Stepwise mutation of a minibinder against a DUF4352 domain-containing protein

The target was a DUF4352 domain-containing protein, with the sequence: MGSLGQFWTVTINSVGALSESKDYYFTAPFDMTLFHVSMCNLTNGTTSVQLKNTTDSTNLTDDDTVGEGSTPTEINLDDMTDDQYPHIDKGDVVHFDIDDTDGDDVLIVATFLVG

The starting design was a 67-residue minibinder: SNLEFRENLFDKLGLTPEQREFFYNKEPTADELIKFYQSVADQTDNEIIKKVFQSLADYVKKYKAEQ

Structure prediction before any mutation:
């Protein structure tokens, strides 16, 4: 449906060197669909990131490695669970699961479709 | 304190006041989102942040071209 207000963006930044796993949560403010994620370690290091729907006990994405370097790690359709853009109901709890291996200043930017 | 954390992130990304409005629950169209991501990528001195925001813009552009 061609309309205004079709997207929404969320940014997560875990400042500093990871010494343990980090968990970031937010509640979906409306029905939405995960569309794309771009992420990196701003300083250096390696970590893994997975997006989950805690309310449904489901994974939204595969578990992806975010490495050091100048090329961001992207989560595109092929990296999403079952190769489908996952729907998220209003009120569901979305979880950014950052597993510490050696990450530092992790930046994650997620794009959602509204609906 | 949530406001303070947001301002630090916005400073790290080099966002103008207009760009910061996108993080206050804005629901942009594809064209508006592409413009936003591209403008952040174009203005930043940080090559890693530039590439992150360029990839975001490119993916929305790809989606729009396929519609």
């Amino acid at each position: 449906m061609g309309s205004l207000g079709q997207f929404w963006t969320v940014t997560i930044n875990s400042v500093g060197a990871l010494s343990e796993s980090k968990d970031y949560y937010f509640t979906a403010p409306f029905d939405m669909t995960l569309f794309h994620v771009s992420m990196c370690n701003l300083t250096n290091g390696t970590t893994s990131v997975q997006l989950k729907n805690t309310t449904d006990s489901t994974n939204l994405t595969d578990d992806d490695t975010v490495g050091e370097g100048s090329t961001p790690t992207e989560i595109n359709l092929d990296d999403m669970t079952d190769d489908q853009y996952p729907h998220i109901d209003k009120g569901d709890v979305v979880h950014f699961d950052i597993d510490d291996t050696d990450g530092d200043d992790v930046l994650i930017v997620a794009t959602f479709l509204v609906g | 304190s949530n406001l303070e954390f947001r301002e630090n992130l916005f400073d790290k990304l080099g966002l103008t006041p207009e760009q910061r409005e996108f993080f206050y629950n804005k629901e942009p169209t594809a064209d508006e989102l592409i413009k936003f991501y591209q403008s952040v990528a174009d203005q930043t001195d940080n090559e890693i942040i530039k590439k992150v925001f360029q990839s975001l813009a490119d993916y929305v552009k790809k989606y729009k071209a396929e519609q």

All structures and binding changes described here were computed by a structure prediction model that scored each variant's interface; none was measured.

In step 1, the binder mutations I48→V/I49→F made the design far less likely to bind, by the model. Both isoleucines, in the fourth helix, had rested against target L42, and I48 also against target C40. The variant could not be placed reliably on the target. Shortening one side chain while enlarging its neighbour may have spoiled this hydrophobic fit, and the starting design remained the current lead.

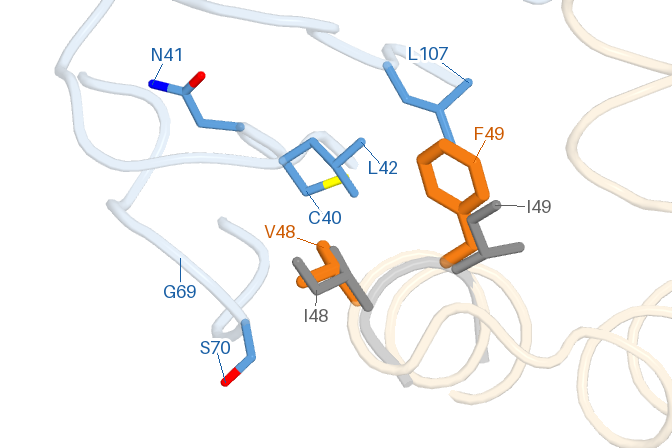
I48→V/I49→F near target C40, L42 and L107, with old side chains in gray, new ones in orange and target residues in blue. In every panel, a dashed line is a polar contact in that particular model; a bond that most other predictions lack is treated as absent in the text.

Step 2 introduced S55→N/Y63→N, and the variant ranked far lower. Further along the same helix, binder S55 had hydrogen-bonded to target S38, while Y63 lay against target F7 and F35. No dependable complex was predicted. A small amide is probably a poor substitute for a ring beside two phenylalanines, although the change at 55 may also have contributed.

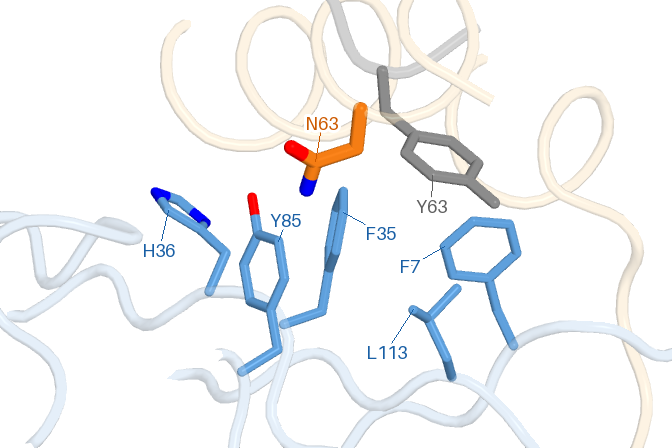
Y63→N near target F7 and F35, with the variant laid onto the earlier design's pose.

For F23→Y/K51→A, in step 3, the predicted effect was positive. In the second helix, binder Y23 kept the phenylalanine's contact with target T11, added a hydrogen bond to it and reached target T9. In the fourth, A51 gave up the lysine's hydrogen bonds to target S70 but still touched that residue and P72. A hydroxyl plausibly suits the threonine-rich strand, though the two contributions were not separated. Both mutations were carried forward in the new lead.

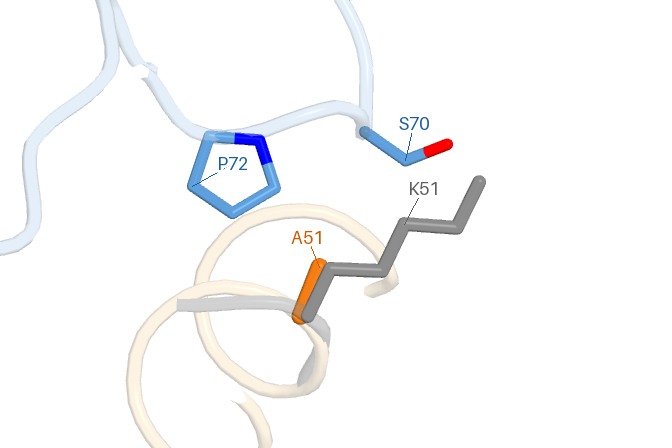
K51→A beside target S70 and P72.

Step 4, V52→M/Y59→E, left the ranking essentially unchanged. Binder M52 extended beyond the valine's partners, target S38 and C40, to M39, P72, L107 and V109, but lost the backbone hydrogen bond to S38. E59 stayed against target F35 and H36 while losing N76 and the hydrogen bond to Y85. Gains and losses may have cancelled, and neither mutation was kept.

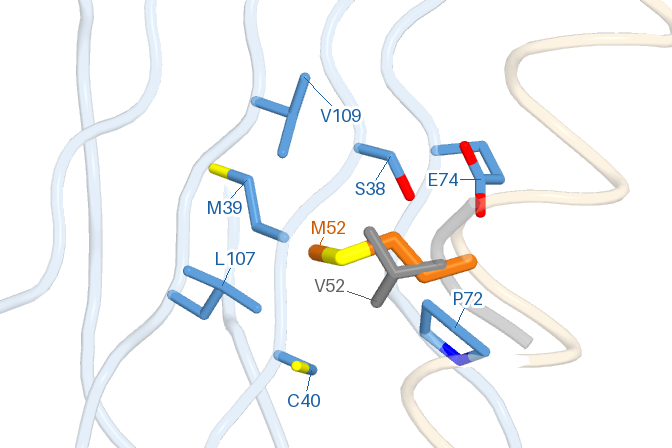
V52→M among target S38, M39, C40, P72, L107 and V109.

With L13→F/Y37→K, step 5 came out far behind in the prediction. Binder L13, in the first helix, had touched target L107, and Y37, in the third, had hydrogen-bonded to target T9 and T111. The model found no convincing arrangement for the variant. A flexible, charged lysine seems unlikely to reproduce the tyrosine's fit between these threonines, and the bulkier F13 may have added strain.

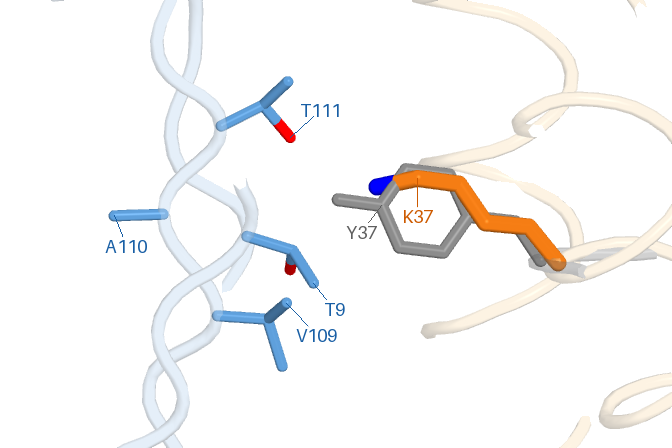
Y37→K near target T9 and T111, with the variant laid onto the earlier design's pose.

The step 6 variant, N2→Y/Y59→F, was markedly inferior by the score. Near the binder's N terminus, Y2 made new contacts with target W8 and V10. F59 retained target F35, H36 and N76 but lacked the hydroxyl that had bonded to Y85. That bond had also disappeared in step 4 without a net penalty, so these contacts do not readily explain the size of the drop.

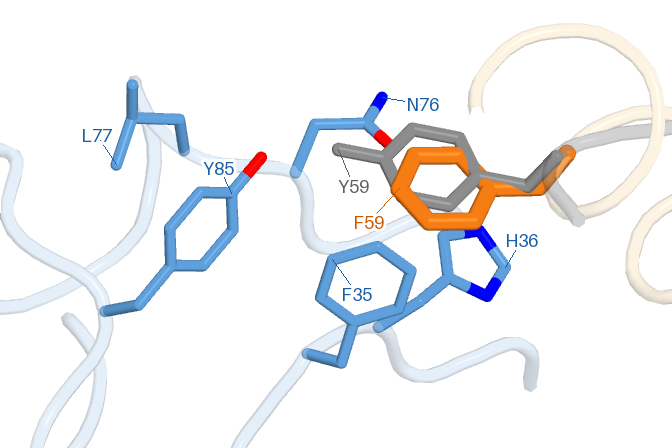
Y59→F beside target F35, H36, N76 and Y85.

Step 7 combined I49→L/Y63→R and ranked much lower. In the current lead, binder I49 only grazed target L42 and L107, whereas Y63 sat against target F7 and F35. The variant's binding mode was uncertain. As in step 2, a polar side chain may have been ill suited to that aromatic patch, but a cost from reshaping residue 49 could not be excluded.

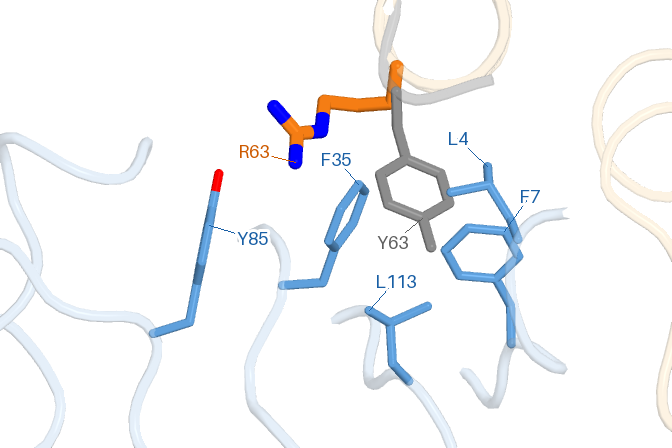
Y63→R near target F7 and F35.

In step 8, S1→F/Y37→Q made the design less likely to bind, by the model. Binder F1 reached target W8 and T9, where the serine had made no stable contact. Q37 lost the tyrosine's hydrogen bonds to target T9 and T111 and scarcely met either residue. The shorter glutamine probably could not span the gap, and the added terminal contacts did not rescue the variant.

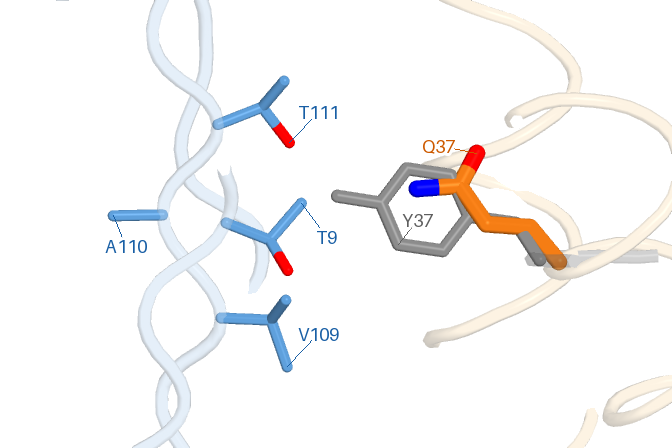
Y37→Q near target T9 and T111.

The predicted effect of F22→M/L33→F, in step 9, was strongly negative. Binder F22, in the second helix, had only brushed target T9, while L33, in the third, lay against target F7. No reliable placement emerged. A rigid ring at 33 may have crowded that site, or the loss of F22 may have disturbed the binder's own core.

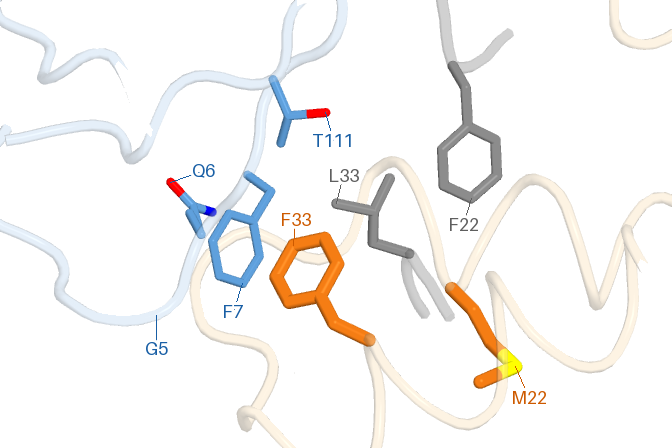
L33→F/F22→M near target Q6, F7 and T111.

Step 10 brought A30→E/E47→P, which fell far behind in the prediction. Binder A30, in the third helix, had adjoined target F7, and E47, in the fourth, had been marginally in contact with target S70. The model did not settle on a complex. A carboxylate beside a phenylalanine and a proline within a helix are both plausible causes.

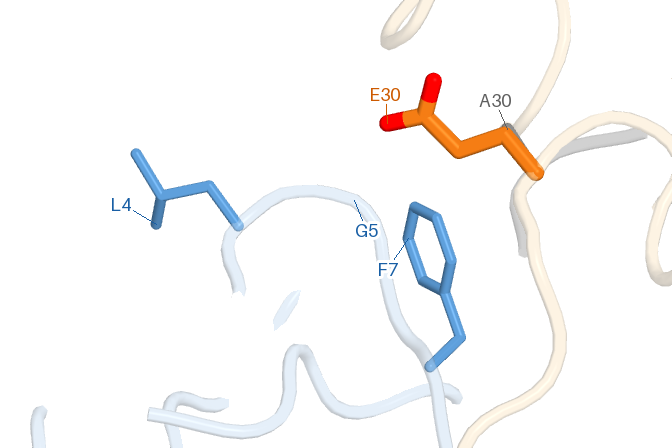
A30→E near target L4 and F7, with the variant laid onto the earlier design's pose.

In step 11, I49→L/V52→M ranked far lower. Binder L49 now lay against target L42, and M52 spread across target M39, P72 and L107 to V109, while losing C40 and the backbone hydrogen bond to S38. Broader contact did not explain the outcome. Because M52 had been tolerated alongside E59, and L49 had also featured in step 7, suspicion fell on the leucine, although it was never tested alone.

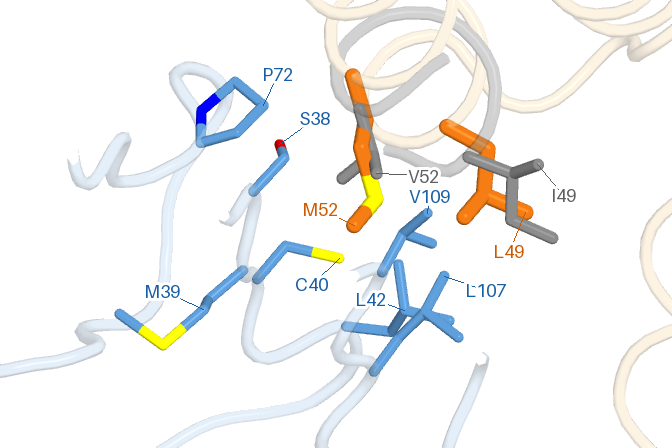
V52→M/I49→L near target S38, M39, L42, L107 and V109.

Step 12, P28→V/A30→L, proved superior by the score. In the loop before the third helix, binder V28 preserved the proline's backbone hydrogen bond and its contact with target F7. L30 likewise stayed against F7, and Y37 gained a contact with target V109. The mutated residues kept the same partners, so better hydrophobic filling around F7 is only a tentative explanation. This variant became the current lead.

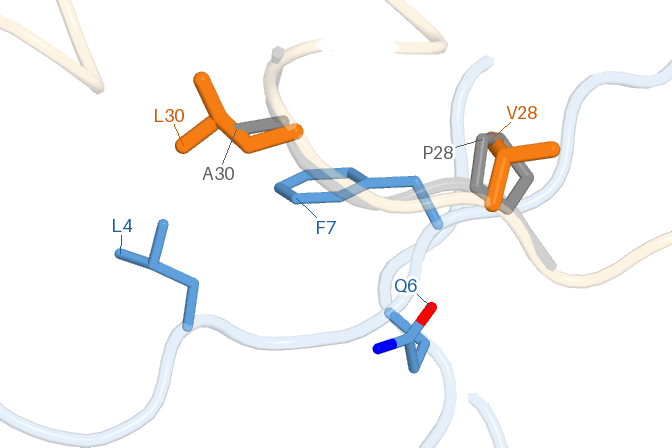
P28→V/A30→L beside target L4, Q6 and F7.

After A51→L/Y59→S, in step 13, the design was much less likely to bind, by the model. Binder A51 had sat close to target S70 and P72, and Y59 had covered target F35, H36 and N76. The variant had no trustworthy predicted position. Serine was probably too short to reach the surface that even glutamate had partly covered, and a branched leucine may have fitted poorly against the target loop.

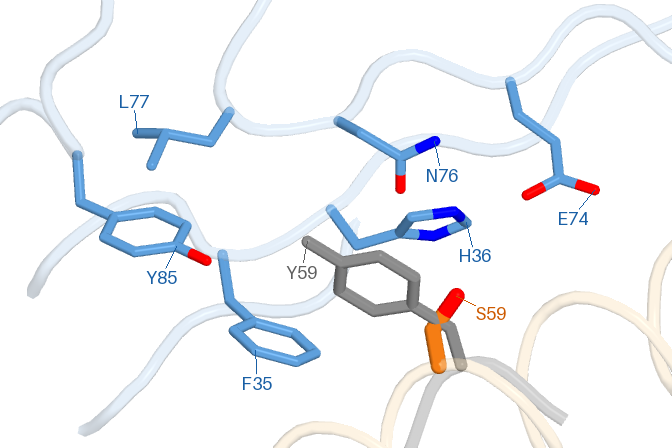
Y59→S near target F35, H36, N76 and Y85.

Step 14 tested E27→I/L56→S, which came out ahead in the prediction. Binder I27, in the loop next to V28, kept the glutamate's contacts with target F30 and V114 and added Q6. Isoleucine plausibly suits this nonpolar patch better than a charged group. S56 largely withdrew from target H36, S38 and V109, while nearby binder V52 gained contact with target M39 and C40 and a backbone hydrogen bond to S38. The smaller residue may have let the fourth helix settle more closely. Both mutations entered the current lead, with their separate effects unresolved.

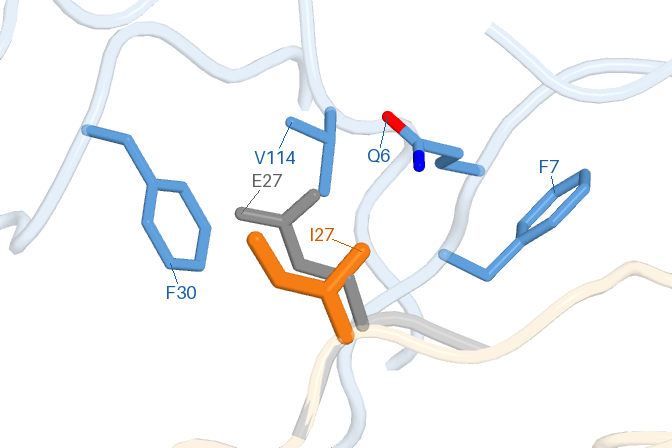
E27→I beside target Q6, F30 and V114.

In step 15, L33→F/Y37→W was far inferior by the score. Binder F33 stayed against target F7 but exchanged T9 for T111. W37 still touched target T9, yet lost V109 and the hydrogen bonds to both threonines. Binder V52 also parted from target M39 and C40. Enlarging two residues on the third helix may have held the binder away from the sheet.

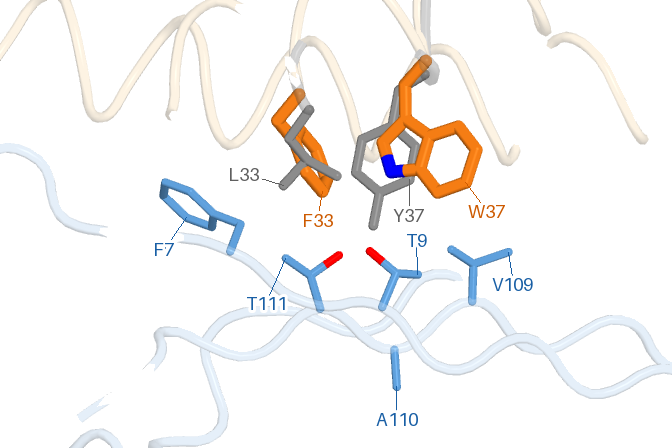
Y37→W/L33→F near target F7, T9, V109 and T111.

For step 16, L13→N/V28→N, the predicted effect was large and negative. Binder N13 lost the leucine's contact with target L107, and N28 lost both the contact and the backbone hydrogen bond with target F7. The binder shifted on the target, and its K12 no longer bonded to target N13 or D105. Replacing two nonpolar side chains with amides probably loosened the contacts that held it in register.

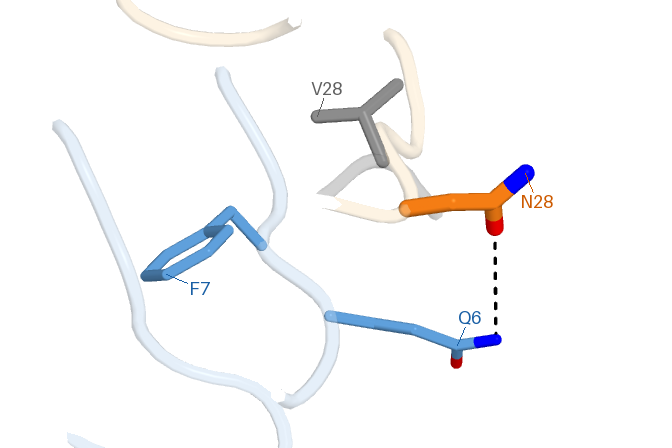
V28→N near target Q6 and F7.

Step 17, L9→F/Y37→P, ranked far lower. Binder L9, in the first helix, had rested on target T11 and N13, and Y37 had engaged target T9, V109 and T111. The model could not position the variant with confidence. Proline lacks the tyrosine's hydroxyl and probably distorted the third helix, leaving the effect of F9 unknown.

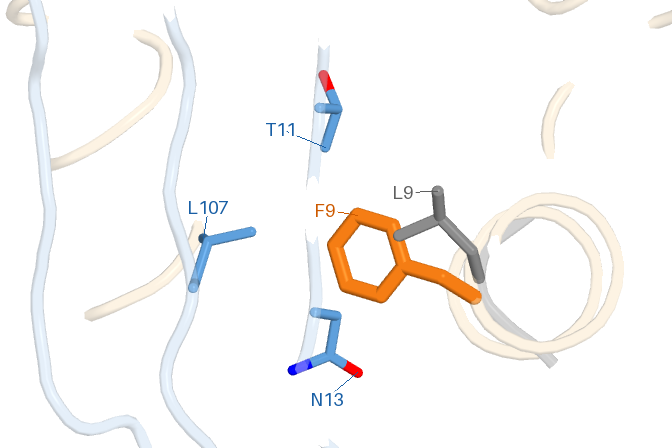
L9→F near target T11, N13 and L107.

The best design overall was that of step 14, which carried F23→Y/E27→I/P28→V/A30→L/K51→A/L56→S. It ranked far higher than the starting design, and its interface was predicted with confidence. Its sequence was: SNLEFRENLFDKLGLTPEQREFYYNKIVTLDELIKFYQSVADQTDNEIIKAVFQSSADYVKKYKAEQ

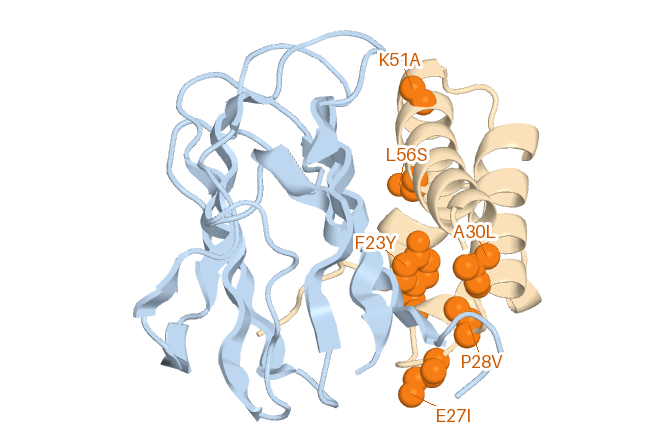
The whole final complex, with the target in pale blue, the binder in pale orange and side chains that differ from the start as orange spheres.

Overall, the predictions favored a binder that surrounded target F7 with aliphatic side chains at 28, 30 and 33 and a tyrosine at 63, kept the backbone hydrogen bond from residue 28, and presented isoleucine at 27 to target F30 and V114. They favored tyrosines at 23 and 37 bonding to the target's threonines, T11 for the former and T9 and T111 for the latter. Along the fourth helix, the preferred design kept I48 and V52 around target C40, S55 at target S38 and Y59 over target F35 and H36, with small residues at 51 and 56. In the first helix, it kept L9 and L13 against the sheet and the salt bridge from K12 to target D105.

The predictions disfavored variants that replaced Y37 or I49, put phenylalanine at 33, or placed polar or charged side chains against target F7. Aromatic residues at the N terminus added contacts, but only in variants that ranked lower. Because every step changed two positions, these preferences are inferences from paired mutations.